# Shaping a minibinder against a HicA-like toxin

The binder covers a largely helical surface of its target, a HicA-like toxin. Aromatic rings and small nonpolar side chains lie among polar and charged groups there, with an arginine-rich loop along one edge. The binder, a 75-residue miniprotein, meets this surface with its first and third helices.

Target sequence: MSTLVYTSERREPKPRPRNAREAMNRIAETKGWEVTLGIKECGHHWSIYRREEWSIRVDWTFGQHVRYATLRSTTDRRKDQECPTLADRQRSHNARFAWVADLLYRLGVSND

Starting binder sequence: SEELSSEELIRMAVSAMDEIEEALKNGNRRRARRLFRRAIRKAEKHKGAKEFFGDGIADYLMILIDEEEEEEEEQ

A model of the two together, with the target as the first chain:
């Protein structure tokens, strides 16, 4: 399987994000997460955000919305979580987006 | 200002995203922009929400609104 993998190494001024995936990556970078990006052979994007004991994986739809996401702890698997799944599929991608963004914010670098 | 819990922050963000997308689905860009400004003003009243919205949610919402505007102008 050919996978493009990218790790953020230097913070240069970046263009405005073009979709939800790029917006999430900016949130992760701003909050101090190591960002690894890739594309599955089938064409679906994925992101992995890592900081301290935490790892967040996001699988994106072809439309660049969150399809599925997980939080994993390297020290305590009882802290692992999955993004919410809603019966109403319309707009459920916003709930998944907000869930991931909140984790990046809360478990990321404090601005205080 | 009062700091919101994670659940409250998520509800605020989802509500704003859902309302704006619904307005855009109905072709009402003026309402979508009004809802965007309302969401930003509401977020500014809460320390955690202001930072949460400003770190990327606002950029995302503007992408949605701008995309609909471009499609309408190409008629």
């Amino acid at each position: 399987m050919s996978t493009l993998v990218y790790t953020s190494e230097r913070r240069e001024p970046k263009p405005r994000p073009r979709n939800a995936r790029e917006a999430m990556n900016r949130i992760a970078e701003t909050k101090g997460w190591e960002v690894t990006l890739g594309i599955k052979e089938c064409g679906h994007h994925w992101s992995i955000y890592r900081r301290e004991e935490w790892s967040i994986r996001v699988d994106w739809t072809f439309g660049q919305h969150v399809r599925y996401a997980t939080l994993r702890s390297t020290t305590d698997r009882r802290k692992d979580q999955e993004c919410p799944t809603l019966a109403d599929r319309q707009r459920s991608h916003n709930a998944r987006f907000a869930w991931v963004a909140d984790l990046l914010y809360r478990l990321g670098v404090s601005n205080d | 200002s009062e700091e919101l819990s994670s659940e409250e922050l998520i509800r605020m963000a989802v509500s704003a995203m859902d309302e704006i997308e619904e307005a855009l689905k109905n072709g009402n860009r003026r309402r979508a922009r009004r809802l965007f400004r309302r969401a930003i003003r509401k977020a500014e009243k809460h320390k955690g929400a202001k930072e949460f919205f400003g770190d990327g949610i606002a950029d995302y919402l503007m992408i949605l609104i701008d995309e609909e505007e471009e499609e309408e102008e190409e008629q």

All structures and binding effects here come from computation, and none has been measured. Each trial alters the working design, the best so far, and is compared with it.

## Trial 1: E51D/I63V

Both replacements shorten side chains in binder helix 3. E51 lies against the target's Y105 and hydrogen-bonds to it, while I63 rests on the target's P17, R18 and N19.

Predicted binding is essentially unchanged, and the starting sequence remains the working design. D51 still touches Y105 without the hydrogen bond, and V63 reaches the same loop residues. The hydrogen bond therefore seems dispensable.

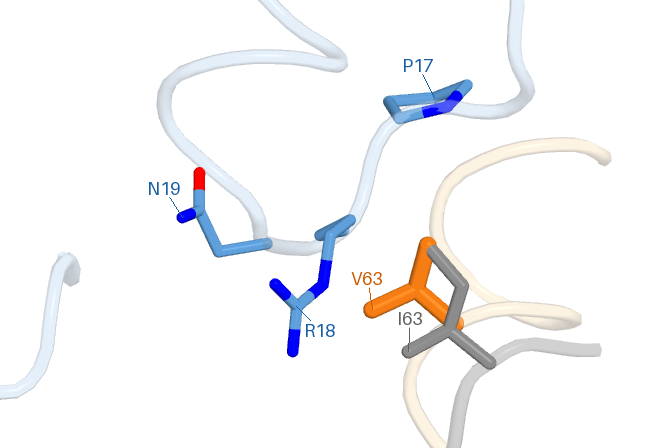
I63V beside target P17, R18 and N19, with the old side chain in gray, the new one in orange and target residues in blue. The close-ups each come from a single predicted structure, whose polar contacts are dashed; only those that persist from model to model count as bonds in the text.

## Trial 2: F52D

The ring of F52, in binder helix 3, sits against the target's A101, D102 and Y105.

Computed binding goes down, so phenylalanine stays. The variant has no reliable bound structure, but the chemistry suggests a cause: aspartate removes a broad nonpolar surface and brings a negative charge close to the target's D102.

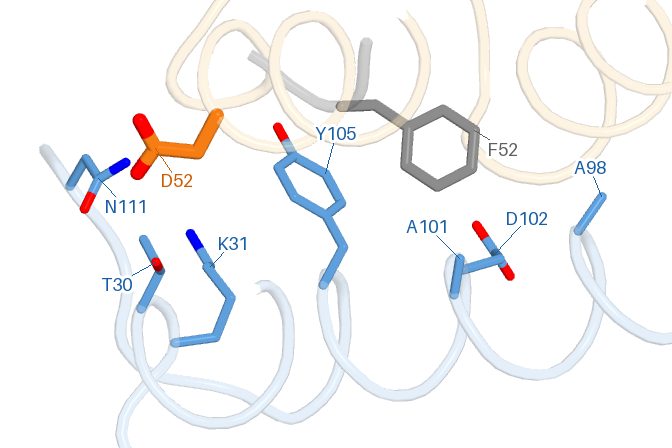
F52D, overlaid on the earlier design's pose, with target residues including A101, D102 and Y105.

## Trial 3: D18Y/K25Y/D55F

Aromatic rings replace three charged binder residues. In helix 1, D18 touches the target's R91 and hydrogen-bonds to its N94, and K25 grazes its Q90. In helix 3, D55 lies just within reach of target I27, K31, Y105 and N111.

The set is predicted to be severely damaging and is dropped. The binder can no longer be placed with confidence. Bulky rings may crowd these partly polar sites, though no one replacement can be blamed.

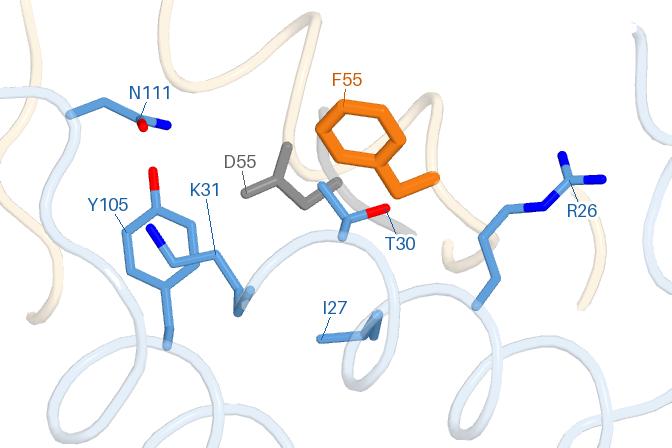
D55F among target residues including I27, K31, Y105 and N111.

## Trial 4: I10A/V14I/E22R

All three positions lie in binder helix 1. I10 nestles against the target's A98, W99 and D102, V14 touches its A95, and E22 brushes its R91.

Predicted binding is reduced, and the working design stands. With no dependable model of the complex, several explanations remain open. Alanine may leave a gap beside W99, isoleucine may crowd A95, and the new arginine may repel R91.

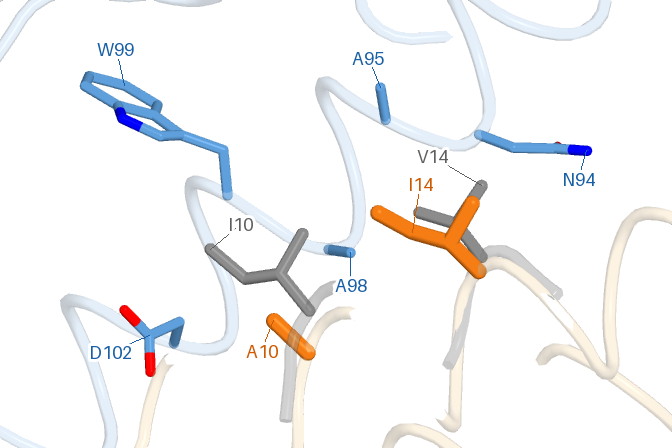
I10A and V14I with target N94, A95, A98, W99 and D102.

## Trial 5: E22D/G56V/E68A

Binder E22 has only a glancing contact with the target's R91. In helix 3, G56 scarcely reaches the target's I27, and E68 has no consistent partner.

Computed binding goes up, and this variant becomes the working design. V56 now fits against target I27, A101 and Y105, and binder D66 settles against target R16. D22 and A68 remain peripheral. Filling a nonpolar hollow that glycine left empty is the likeliest reason for the gain, although G56V is not tested alone.

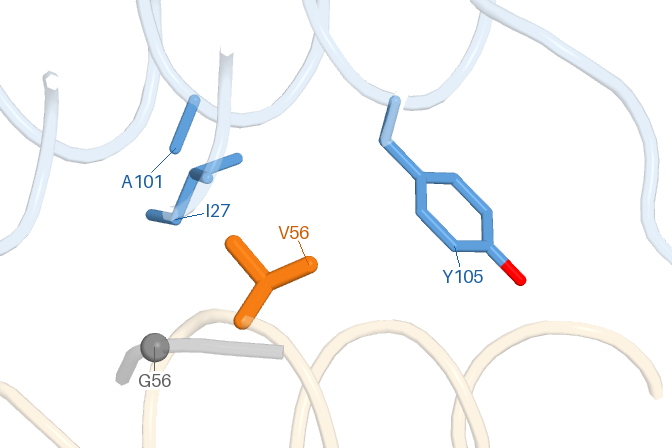
G56V with target I27, A101 and Y105.

## Trial 6: I63V

This replacement now appears by itself, removing a methyl group from the binder side chain that covers target P17, R18 and N19.

It is predicted to be damaging, and I63 is retained. Valine touches P17 and R18 but loses N19, while binder V14 loses contact with target N94. Thinner coverage of the loop may be responsible. Since valine was tolerated alongside E51D, its effect appears to depend on the surrounding sequence.

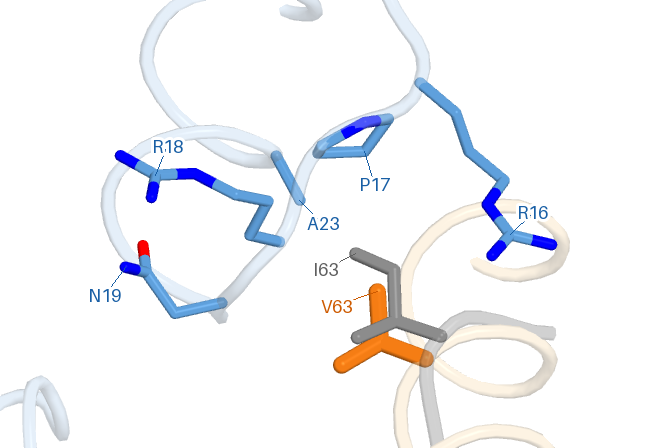
I63V next to target R16, P17, R18, N19 and A23.

## Trial 7: M17A/E21R/I57E

In binder helix 1, M17 lies across the target's N94 and F97, and E21 hydrogen-bonds to its H93 and N94. I57, in helix 3, also leans on target F97.

Predicted binding is sharply reduced, and the replacements are discarded. No convincing pose emerges. Together they strip nonpolar cover from F97, put a charge beside its ring and bring an arginine near the target's R91, any of which could contribute.

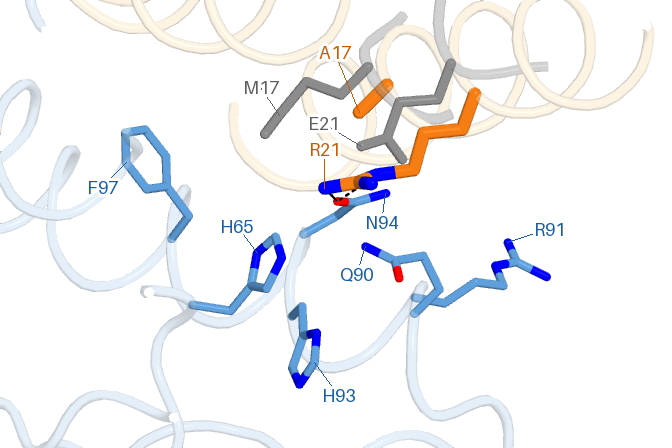
M17A and E21R with target residues including R91, H93, N94 and F97.

## Trial 8: S6P/I10V

Near the start of binder helix 1, S6 hydrogen-bonds to the target's D102 and R106. One turn along, I10 contacts target A98, W99 and D102.

Computed binding goes down, leaving the working design as it is. P6 touches R106 but forms no hydrogen bonds, and V10 keeps D102 while losing A98 and W99. Binder D66 also loses its packing against target R16. Both polar and nonpolar losses probably count.

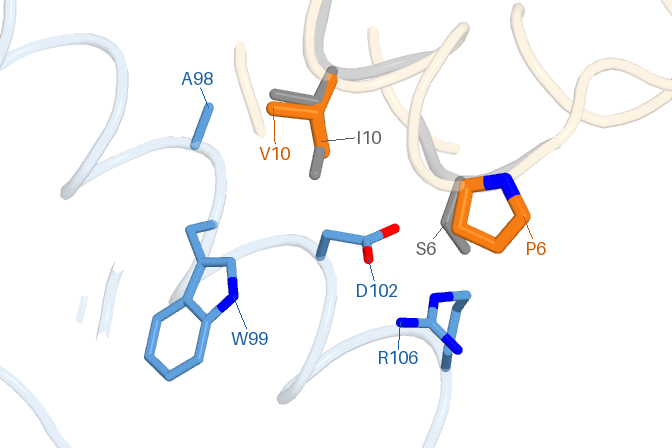
S6P and I10V facing target A98, W99, D102 and R106.

## Trial 9: M17S/D18N

Binder M17, which touches target N94 and F97, becomes small and polar. Its neighbor D18, which touches target R91 and hydrogen-bonds to N94, loses its charge.

The pair is predicted to be advantageous and is carried forward. S17 touches N94 but not F97, and N18 preserves the aspartate's contacts. Binder D55 now packs against target Y105 and hydrogen-bonds to it, while binder E51 gives up its hydrogen bond to that residue. Packing of binder V14 on target N94, and of binder D66 on target R16, is absent.

These exchanges offer no clear explanation. Perhaps the smaller residue lets the helices settle differently, but the two replacements cannot be separated.

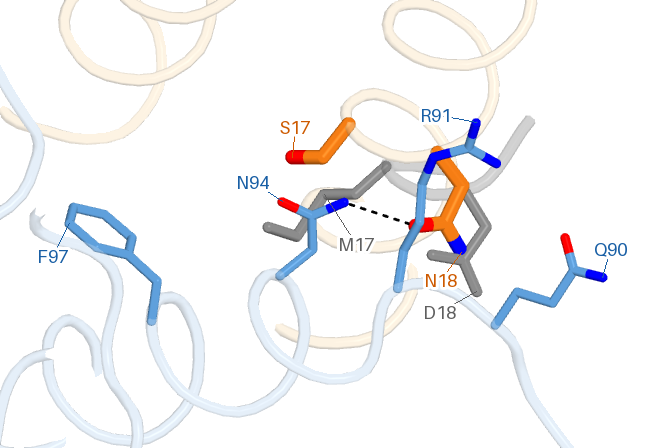
M17S and D18N near target Q90, R91, N94 and F97.

## Trial 10: E51K/Y60R/E67D

In binder helix 3, Y60 packs against the target's A20 and F97 and hydrogen-bonds to its N94. E51 and E67 only skim target Y105 and H65, respectively.

Computed binding goes down steeply, and none of the three is kept. The model finds no trustworthy arrangement. Y60R is the main suspect, because tyrosine combines a flat packing surface with a hydroxyl, whereas arginine puts a charge against nonpolar residues. The other replacements may also contribute.

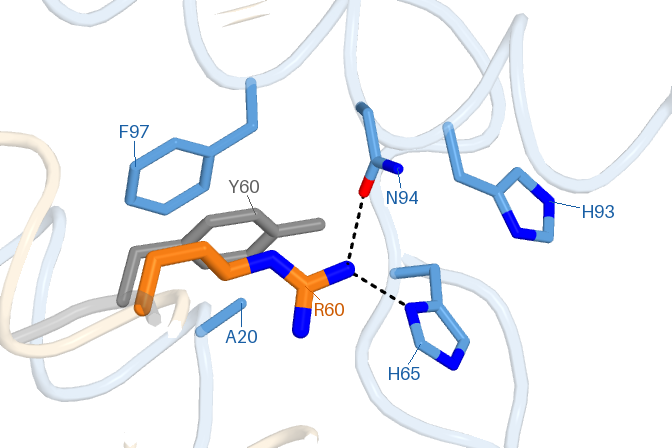
Y60R with target A20, H65, H93, N94 and F97.

## Trial 11: S6P

Here only binder S6 changes. It touches the target's R106 and hydrogen-bonds to D102 and R106.

Predicted binding is reduced, so serine remains. Proline again touches R106 without the hydrogen bonds. It has neither a hydroxyl nor a backbone NH, which plausibly explains the loss and suggests that S6P contributed to the result of trial 8.

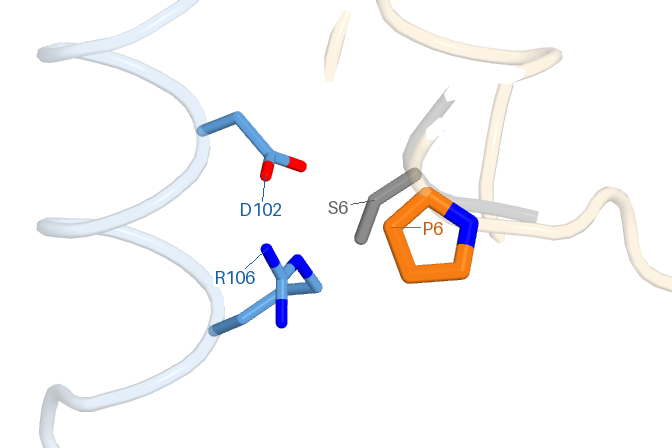
S6P beside target D102 and R106.

## Trial 12: S17E/E21L/I63K

Binder S17 touches the target's N94, E21 hydrogen-bonds to its H93 and N94, and I63 covers its P17, R18 and N19.

This combination is predicted to be highly damaging and is set aside. Its binding geometry is too uncertain to read. Glutamate may bury a charge near N94, leucine has no side-chain group for hydrogen bonding, and lysine adds positive charge beside an arginine-rich loop.

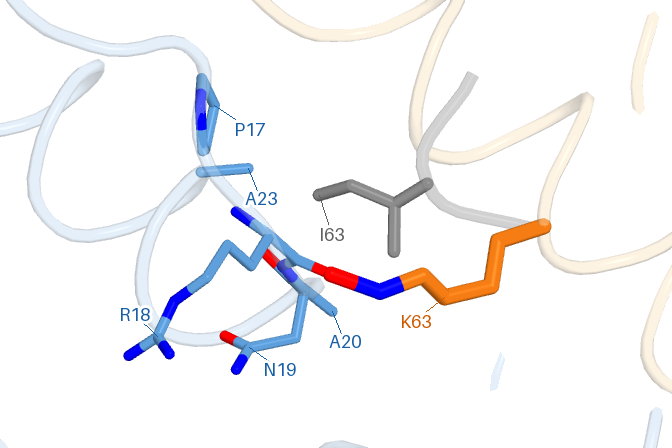
I63K with target P17, R18, N19, A20 and A23.

## Trial 13: E2R/V14A/I63V

E2, in the binder's N-terminal loop, makes no lasting contact. V14 touches the target's A95, and I63 rests on its P17, R18 and N19.

Predicted binding is improved, and all three enter the working design. R2 stays clear of the target, A14 touches N94 as well as A95, and V63 contacts P17 and N19. Elsewhere, binder K25 comes close to the like-charged target R91, while binder S6 and D59 lose packing against target R106 and P17, respectively.

Alanine may let helix 1 sit closer, though the contacts do not settle the cause. I63V alone reduced predicted binding in an earlier background, so it may simply be carried by its companions.

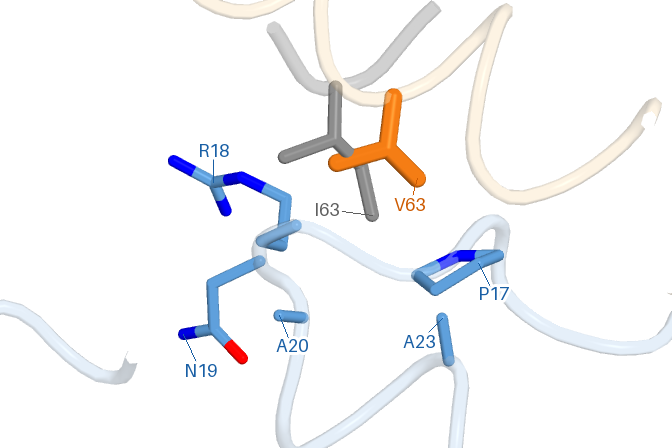
I63V alongside target P17, R18, N19, A20 and A23.

## Trial 14: E51M/V56W/Y60M

Along binder helix 3, E51 grazes the target's Y105, V56 fits against its I27 and Y105, and Y60 contacts its A20, F97 and N94.

Computed binding goes down markedly, and the working design is retained. The variant yields no credible complex. Tryptophan may overfill the hollow that accommodates valine, and methionine at 60 lacks both the ring and the hydroxyl of tyrosine.

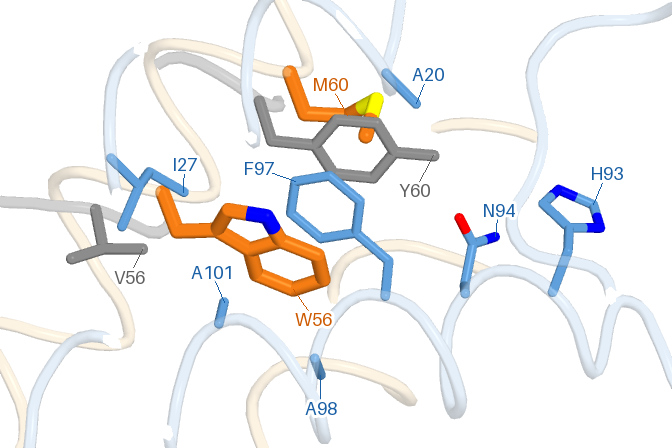
V56W and Y60M, overlaid on the earlier design's pose, with target residues including A20, I27, N94, F97 and A101.

## Trial 15: S6W/E21Q/E70D

Binder S6 hydrogen-bonds to target D102 and R106. E21 now forms a salt bridge with target R91, in addition to hydrogen bonds with H93 and N94. Binder E70 has no regular partner.

Predicted binding is greatly reduced, and these replacements are not adopted. Where the binder would sit is unclear. Tryptophan puts a large ring in place of a small hydroxyl-bearing side chain, which could account for much of the loss. The separate effect of E21Q is unknown.

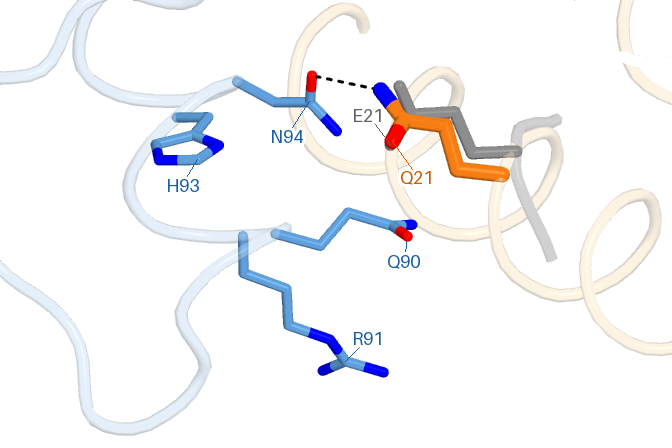
E21Q near target Q90, R91, H93 and N94.

## Trial 16: E21N

A shorter, neutral amide replaces binder E21, which packs against target R91, pairs with its charge and hydrogen-bonds to target H93 and N94.

The replacement is predicted to be advantageous and joins the working design. N21 keeps a hydrogen bond to N94 and touches Q90, giving up R91 and H93. Binder K25 now hydrogen-bonds to target Q90 and no longer sits close to R91, and binder D59 gains packing on target P17 and a salt bridge with R26. Binder A14 and D55 lose packing on target N94 and Y105, respectively.

The gain belongs to this single replacement. It probably reflects a better arrangement of the neighboring polar groups, which outweighs the lost salt bridge.

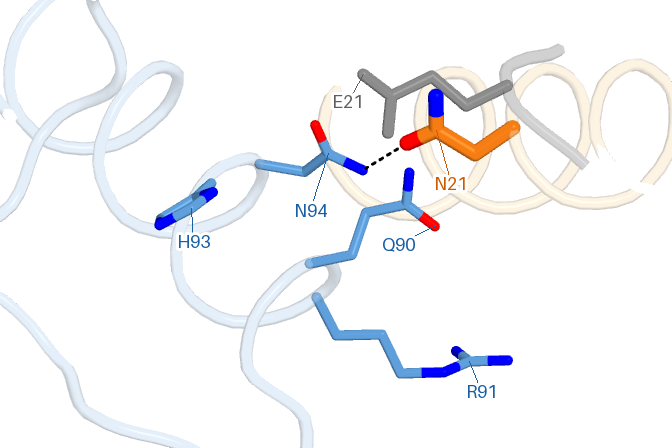
E21N with target Q90, R91, H93 and N94.

## Trial 17: S17Y/M62L

Binder S17 sits against the target's N94, while M62, in helix 3, makes only passing contact with its R16.

The pair is predicted to be very damaging and is rejected. No well-defined pose is found. Position 17 accommodates serine or a flexible methionine, but a rigid ring may not fit. An effect of M62L cannot be excluded.

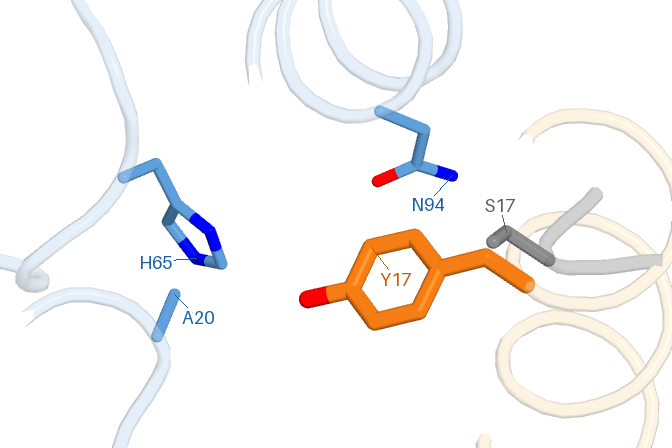
S17Y near target A20, H65 and N94.

## Trial 18: G48N

G48, in binder helix 3, has no persistent contact with the target.

The replacement is predicted to be tolerated, with no clear gain, so glycine stays. Asparagine also finds no steady partner, as expected for a position outside the interface.

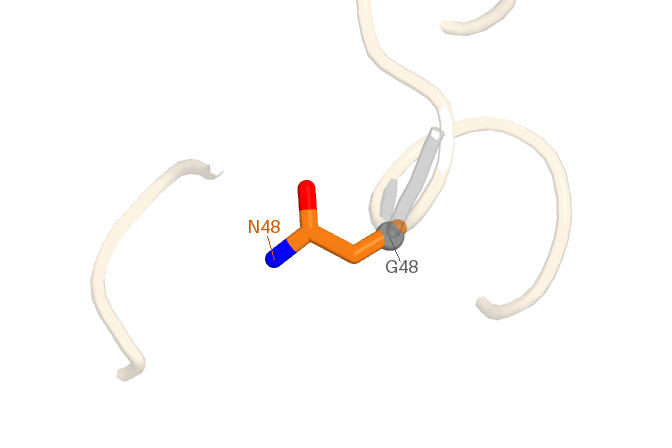
G48N, with no target residue close enough to be drawn.

## The final design

The best design is the one reached in trial 16. It carries E2R/V14A/M17S/D18N/E21N/E22D/G56V/I63V/E68A. Its predicted binding is greatly improved over the start, and its interface is modelled with confidence.

Final binder sequence: SRELSSEELIRMAASASNEINDALKNGNRRRARRLFRRAIRKAEKHKGAKEFFGDVIADYLMVLIDEAEEEEEEQ

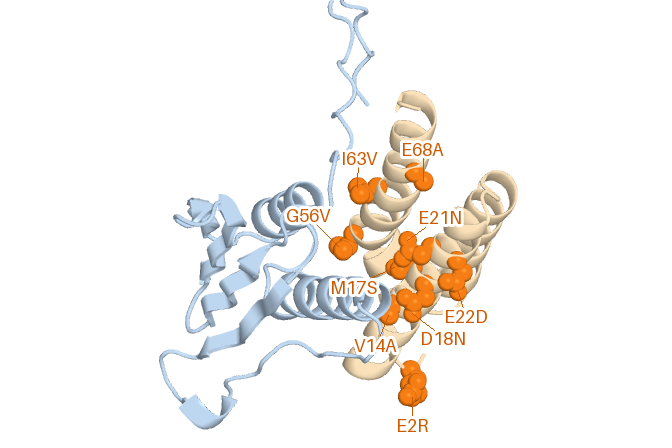
The final complex, with the target in pale blue, the binder in pale orange and side chains that differ from the start as orange spheres.

## What this target wants from a binder

Along binder helix 3, the predictions favor nonpolar side chains of well-matched size. F52 covers target A101, D102 and Y105, and a modest valine at 56 fits against target I27 and Y105. Y60 spans target A20 and F97 while hydrogen-bonding to N94. Isoleucine or valine at 63 covers the target's P17 to N19 loop, and D59 pairs with target R26.

Along binder helix 1, they favor S6 for hydrogen bonds to target D102 and R106, and I10 for packing on target A98 and W99. Further on, the preferred residues are small or polar: A14, S17, N18 and N21, with both asparagines hydrogen-bonding to target N94. At the edge, binder D22 pairs with target R91, and binder K25 hydrogen-bonds to target Q90.

Single replacements argue against aspartate at binder position 52 and proline at 6. Combined replacements suggest, less firmly, avoiding large rings at 6, 17, 18 and 56, smaller residues at 10, loss of the tyrosine at 60, and positive charges facing the target's arginines.